Researcher: The target is a DUF1877 family protein from Actinomycetes.

Target sequence: MSLLVHTYVRGASGTRYFLDDPDDNLAGFEKSRTKLWGSQAARDLGARFFPQLAASDLYVEPEDARAFLAECDLLGDHLAELGEHSGYGADYVQARLANIREAAVRAVDVGGGVIVW

Starting nanobody, numbered sequentially: QVQLQESGGGLVQAGGSLRLSCAASGRTRSINVMGWYRQAPGKEREFVATITRRGNINYADSVKGRFTISRDNAKNTVYLQMNSLKPEDTAVYYCAASFAIPDAGRVLPLSEYQYWGQGTQVTVSS

The two are predicted to dock like this:
Amino acid sequence: MSLLVHTYVRGASGTRYFLDDPDDNLAGFEKSRTKLWGSQAARDLGARFFPQLAASDLYVEPEDARAFLAECDLLGDHLAELGEHSGYGADYVQARLANIREAAVRAVDVGGGVIVW
Amino acid sequence: QVQLQESGGGLVQAGGSLRLSCAASGRTRSINVMGWYRQAPGKEREFVATITRRGNINYADSVKGRFTISRDNAKNTVYLQMNSLKPEDTAVYYCAASFAIPDAGRVLPLSEYQYWGQGTQVTVSS
Repeated sequence: MSLLVHTYVRGASGTRYFLDDPDDNLAGFEKSRTKLWGSQAARDLGARFFPQLAASDLYVEPEDARAFLAECDLLGDHLAELGEHSGYGADYVQARLANIREAAVRAVDVGGGVIVW
Repeated sequence: QVQLQESGGGLVQAGGSLRLSCAASGRTRSINVMGWYRQAPGKEREFVATITRRGNINYADSVKGRFTISRDNAKNTVYLQMNSLKPEDTAVYYCAASFAIPDAGRVLPLSEYQYWGQGTQVTVSS
């Protein structure tokens, strides 16, 4: 089972709604929650959003979308380290992080947020 | 787009059972809420049961204990096991799907479903 990443918007009642996400919106194997996104390597780099995946689903509110996008770029600067630490390799981390980053870009563009689950 | 296809309806005697299925096809990864509504002749369409991708379930009071909703995310299919059927359960049963992510326990209004199936007839005879 794999994590998925979605961009969402809030409707009039405050209910979140998924946008029409791209076909490839995989965010890693389920074990990526602890082996990659919530790993000590990610935490040592200063990640604040991604490590939440170790204990729960990640909900990034619209007001945090820009900070989350910056965190995607932070992790993107350390693909080799994250790939080695997780055991998944840099190419795997790059592909999954790219999907998450794309969702974050859409969230900033539409004034929405991101969910990873 | 998403298409919903119901199956499993039919004629059954009171006290009997039926299992409905609804298969979703197309761009299904953004579908969160799936569920069942029903409509008897001359009546408004009414909520029966819903399930989210993460497994949050709601039932109408009239079917609790008799109906069980389940979902296979890998097959994009939702099921309704209907036991102890009564003549009052006679209706066209519609599958519905939504992008919405409601709070736990909240049943979405009809206007918040983006996709509907064609319906399947369930007839319960005495």

Modeller: All structures here, and all verdicts on whether a mutation helps or harms binding, are computed rather than measured.

Researcher: The binder's T28, in CDR1, has no stable contact with the target. What does T28I do?

Modeller: It underperforms in silico, and the starting nanobody remains the working design. No reliable pose emerges, so contacts cannot explain why.

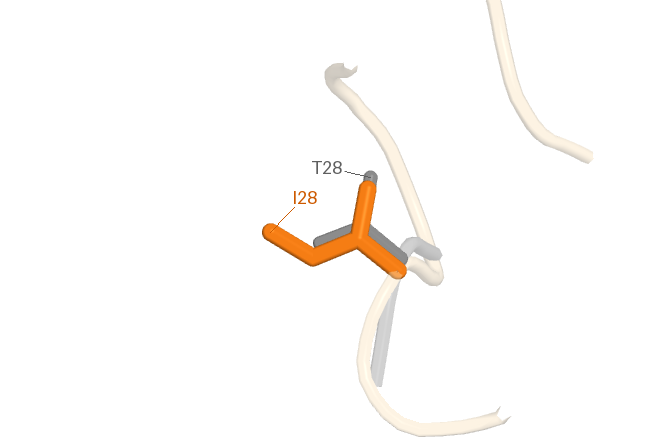
T28I, with no target residue near enough to draw; close-ups show old side chains gray, new ones orange and target residues blue. Only one of the repeated predictions is pictured each time, with dashes for its possible hydrogen bonds; a bond that most other predictions lack is treated as absent in the text.

Researcher: In CDR2, R54 forms a salt bridge with target D57 and rests against W117, but lies near the target's positive R33. What about R54S?

Modeller: Binding is predicted to be far worse, with no dependable pose. Serine may be too short to cover W117.

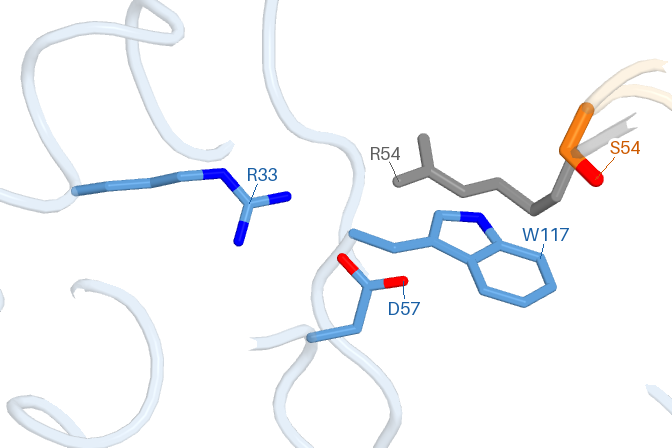
R54S beside target R33, D57 and W117.

Researcher: And T28I/R53N/F99R? T28 has no steady partner, R53 in CDR2 grazes target W117, and F99 in CDR3 pairs backbones with target F18.

Modeller: The modelled interface improves, and this becomes the working design. I28 still lacks a partner, N53 brushes F18, and R99 keeps the backbone hydrogen bond. Binder R29 now leans on target D23 and binder S30 bonds to target D20, while binder R27 loses bonds to target D21 and D23. Arginine at 99 may suit this acidic loop, but no single mutation can take the credit.

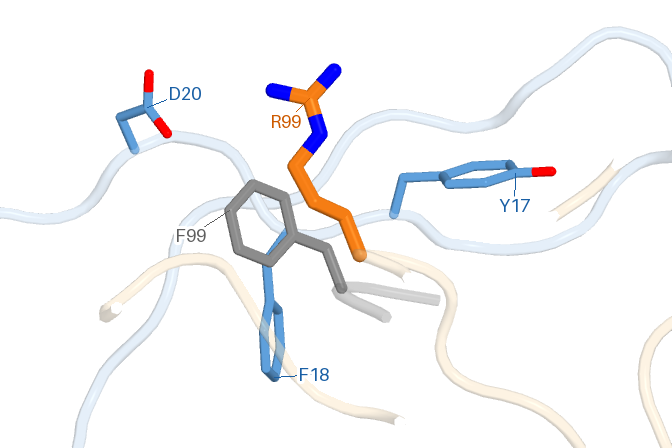
F99R beside target Y17, F18 and D20.

Researcher: I101 in CDR3 pairs backbones with target R16 and sits against R16, F18 and W117. How does I101V fare?

Modeller: It outperforms the working design in silico and is carried forward. Valine keeps the same contacts, so they do not explain the gain; perhaps its smaller side chain fits more comfortably.

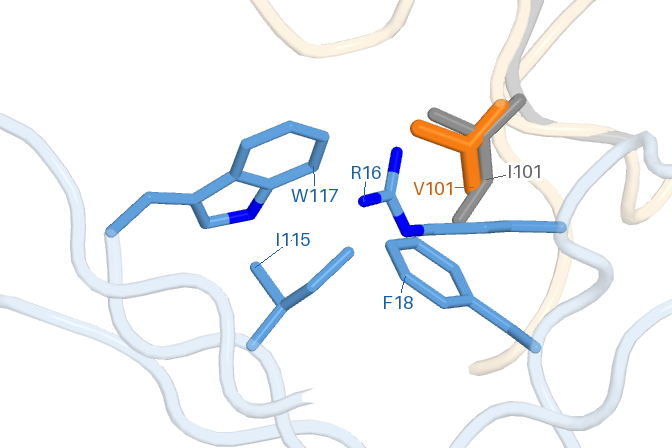
I101V among target R16, F18, I115 and W117.

Researcher: Consider N32P/R54E/D103P. N32 in CDR1 lies against target F18, R54 still meets target D57 and W117 near R33, and D103 in CDR3 has no stable contact.

Modeller: This variant is predicted to be severely damaging and is dropped. With no trustworthy pose, it cannot by itself show which mutation is responsible.

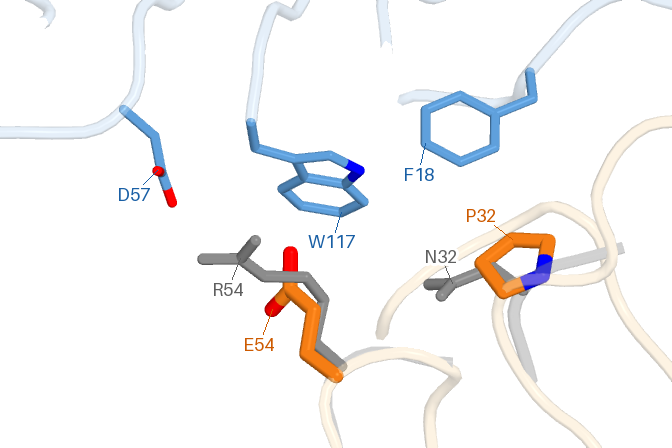
R54E and N32P laid onto the earlier pose, with target F18, D57 and W117.

Researcher: What about N32P/R54E, starting from those same contacts?

Modeller: The pair is predicted to be advantageous and joins the working design. P32 touches both target F18 and W117. E54 stays against W117, giving up the D57 salt bridge but also the like-charge encounter with target R33. Binder R27 and R29 gain bonds to target D21, and R27 regains its salt bridge with target D23. Better aromatic coverage or relieved repulsion could be responsible. The comparison also singles out D103P as the previous variant's problem, possibly because proline distorts CDR3.

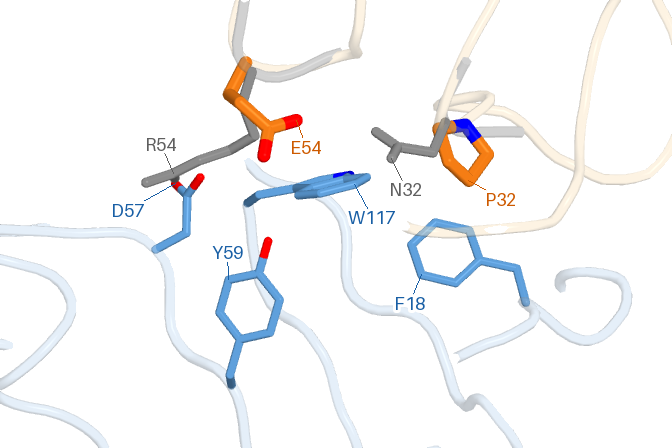
R54E and N32P with target F18, D57, Y59 and W117, the old binder laid onto the new pose.

Researcher: V101 now nestles against target R16, F18, I115 and W117. What happens on reverting with V101I?

Modeller: The modelled interface deteriorates sharply, so valine stays. Isoleucine retains R16 and F18, including the backbone bond, but loses I115 and W117, and binder R27 comes off target D20. The extra carbon may prevent the loop from seating closely.

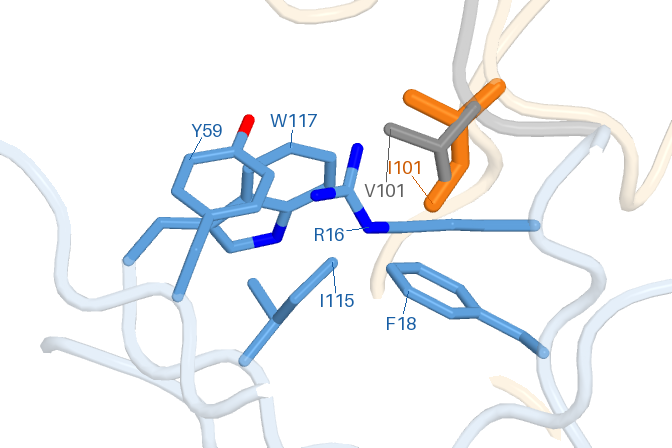
V101I among target R16, F18, Y59, I115 and W117.

Researcher: How does R27Y/P32Y/E54I do? R27 in CDR1 engages target D20, D21 and D23, P32 covers target F18 and W117, and E54 also meets W117.

Modeller: It underperforms badly in silico and has no convincing placement. Losing a positive charge by the acidic loop or crowding the aromatic residues could be responsible, but the mutations cannot be separated.

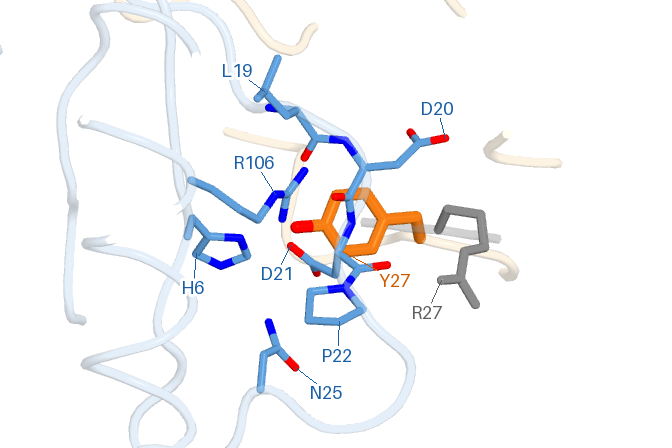
R27Y laid onto the earlier pose, with target residues including L19, D20, D21, P22 and N25.

Researcher: R99 now lies along target Y17, bonds to the F18 backbone and forms a salt bridge with D20. What does R99L do?

Modeller: It is predicted to diminish binding greatly. Only the backbone pairing with F18 survives, which suggests that arginine's reach and charge matter here.

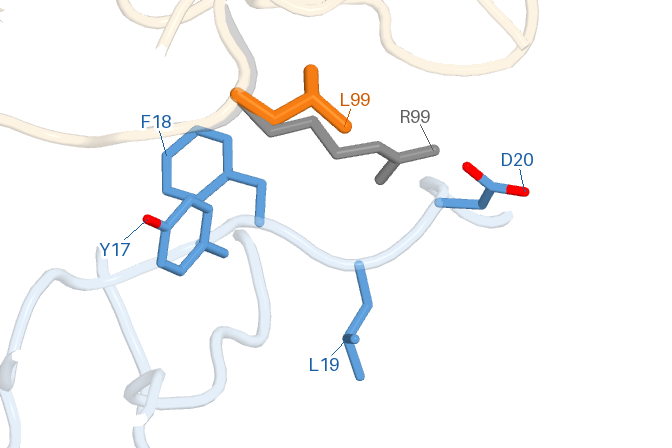
R99L beside target Y17, F18, L19 and D20.

Researcher: R29 in CDR1 hydrogen-bonds to target D21, D23 and N25, while P32 rests on target F18 and W117. What about R29F/P32I?

Modeller: Predicted binding is much worse, and the pose is uncertain. Phenylalanine cannot supply arginine's side-chain hydrogen bonds, and isoleucine lacks proline's backbone restraint; either might matter.

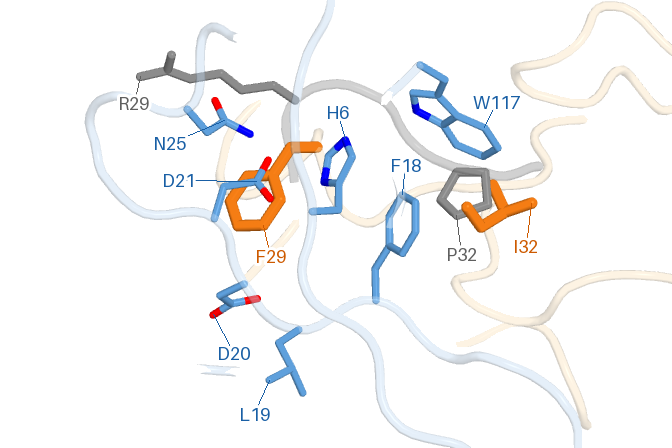
R29F and P32I laid onto the earlier pose, with target residues including F18, D21, N25 and W117.

Researcher: And V101L, where valine contacts target R16, F18, I115 and W117?

Modeller: Leucine is predicted to be very damaging. It keeps the backbone bond and touches F18 and W117, but no longer fits against R16 or I115. Binder E54 gains target Y59, while binder R27 loses target D20 and D21. As with isoleucine, a larger side chain seems to disturb the fit well beyond its own site.

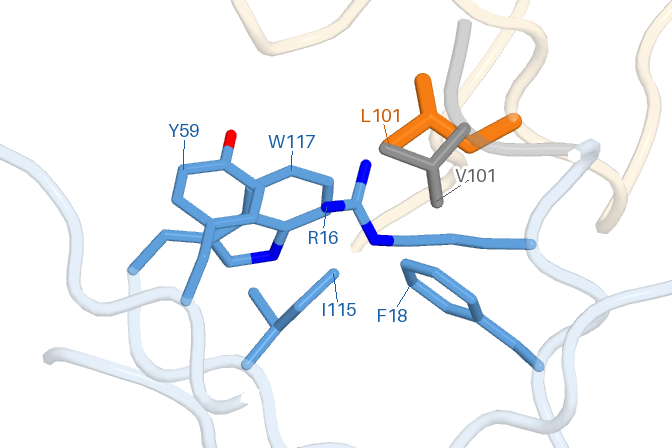
V101L among target R16, F18, Y59, I115 and W117.

Researcher: Take R27W/R29N/E54V. Both arginines hold the target's acidic loop, and E54 leans on target W117.

Modeller: The modelled interface deteriorates markedly. W27 only skims target D20 and D21, N29 touches target D21 and D23 and bonds to the P22 backbone, and V54 keeps W117. Binder N53 gains a bond to target H6, but binder S30 loses its bonds to H6 and W117. Removing both positive charges is a plausible cause, though not an isolated one.

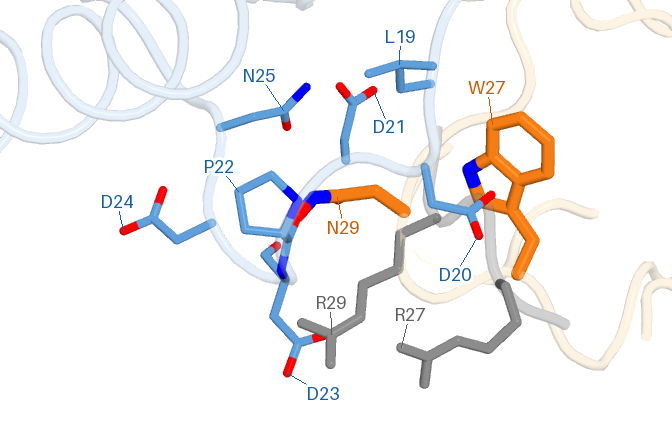
R29N and R27W with target L19 through N25, the old binder laid onto the new pose.

Researcher: What about S30T/E54K/R106Y? S30 in CDR1 hydrogen-bonds to target H6 and W117, E54 contacts W117, and R106 in CDR3 grazes target T15.

Modeller: This variant is predicted to bind far worse. K54 keeps W117 and restores the salt bridge with target D57, but T30 only brushes target L4, H6 and F18, and Y106 has no steady partner. Binder R27 and R29 also lose some contacts with the acidic loop. The recovered salt bridge apparently cannot offset these losses.

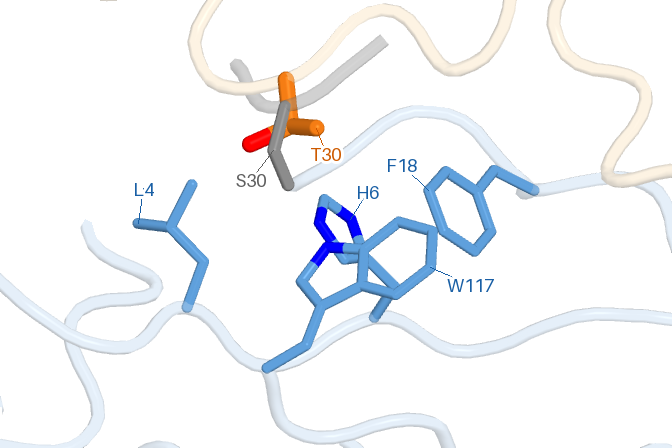
S30T beside target L4, H6, F18 and W117.

Researcher: D103 makes only glancing contact with target R16. How does D103G fare?

Modeller: It underperforms heavily in silico, with no reliable pose. So faint a contact does not explain that. Since proline is also unfavorable here, aspartate may help maintain the shape of CDR3.

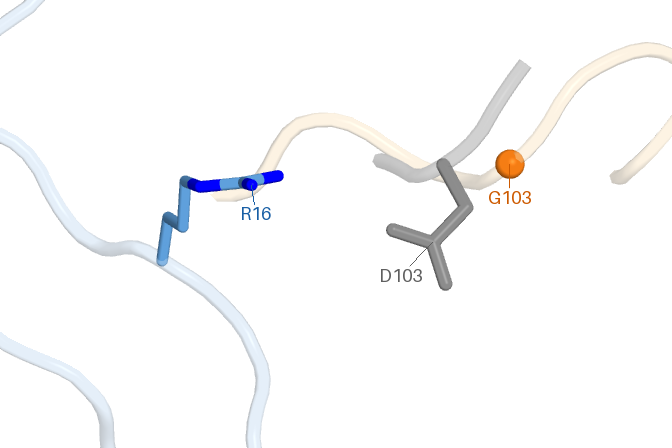
D103G laid onto the earlier pose, beside target R16.

Researcher: S30 sits against target W117 and bonds to both it and H6. What does S30Y do?

Modeller: Predicted binding diminishes steeply. Tyrosine presses against target L4, H6, F18 and W117 but makes neither hydrogen bond, and binder R27 loses target D20 and D21. The ring probably displaces CDR1 from a site that suits a small polar residue.

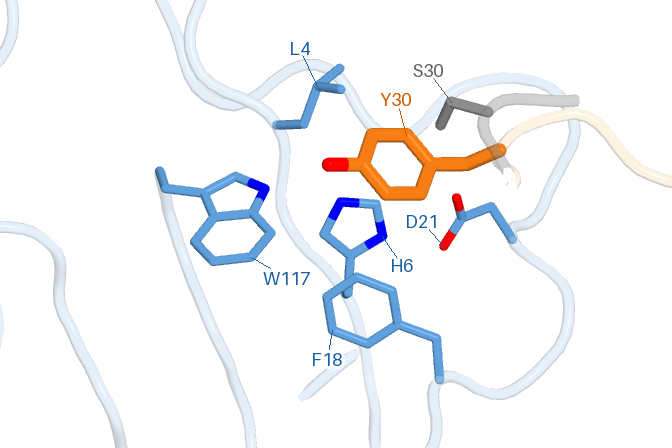
S30Y with target L4, H6, F18, D21 and W117, the old binder laid onto the new pose.

Researcher: And R29Y, replacing the arginine that bonds to target D21, D23 and N25?

Modeller: It is predicted to be strongly damaging, leaving no credible pose. Together with the other variants at this position, it suggests that the acidic loop prefers a flexible, positive hydrogen-bond donor.

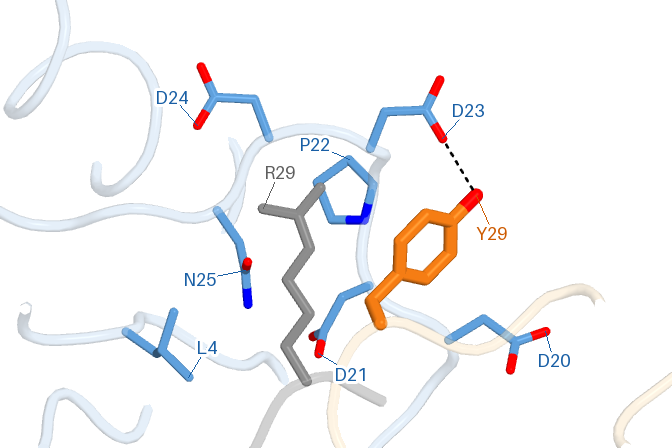
R29Y with target L4 and D20 through N25.

Researcher: Which design comes out best overall?

Modeller: The working design carrying T28I/N32P/R53N/R54E/F99R/I101V, which is predicted to bind far better than the start and has a confidently modelled interface.

Its sequence: QVQLQESGGGLVQAGGSLRLSCAASGRIRSIPVMGWYRQAPGKEREFVATITNEGNINYADSVKGRFTISRDNAKNTVYLQMNSLKPEDTAVYYCAASRAVPDAGRVLPLSEYQYWGQGTQVTVSS

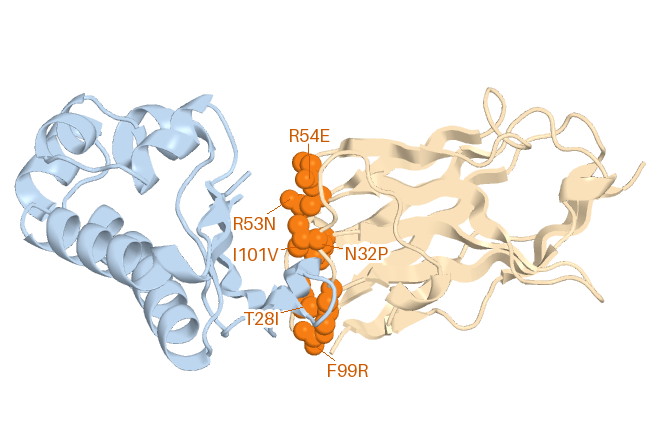
The final complex, with the target pale blue, the binder pale orange and side chains that differ from the start as orange spheres.

Researcher: What does this target want from a binder?

Modeller: The predictions favor arginines at binder positions 27, 29 and 99, facing the target's acidic loop from D20 to N25. Along the target's strand, binder R99 and V101 pair backbones with F18 and R16, while binder A100 and E112 contact target Y17.

Around target F18 and W117, they favor compact side chains: serine at 30 for its bonds to target H6 and W117, valine at 101, and proline at 32. Proline's benefit appears only together with glutamate at 54, which covers W117 without needing a salt bridge.

They argue against neutral replacements for those arginines, extra bulk at 30 or 101, and serine at 54. They also favor keeping binder D103 over glycine or proline, even though it hardly meets the target.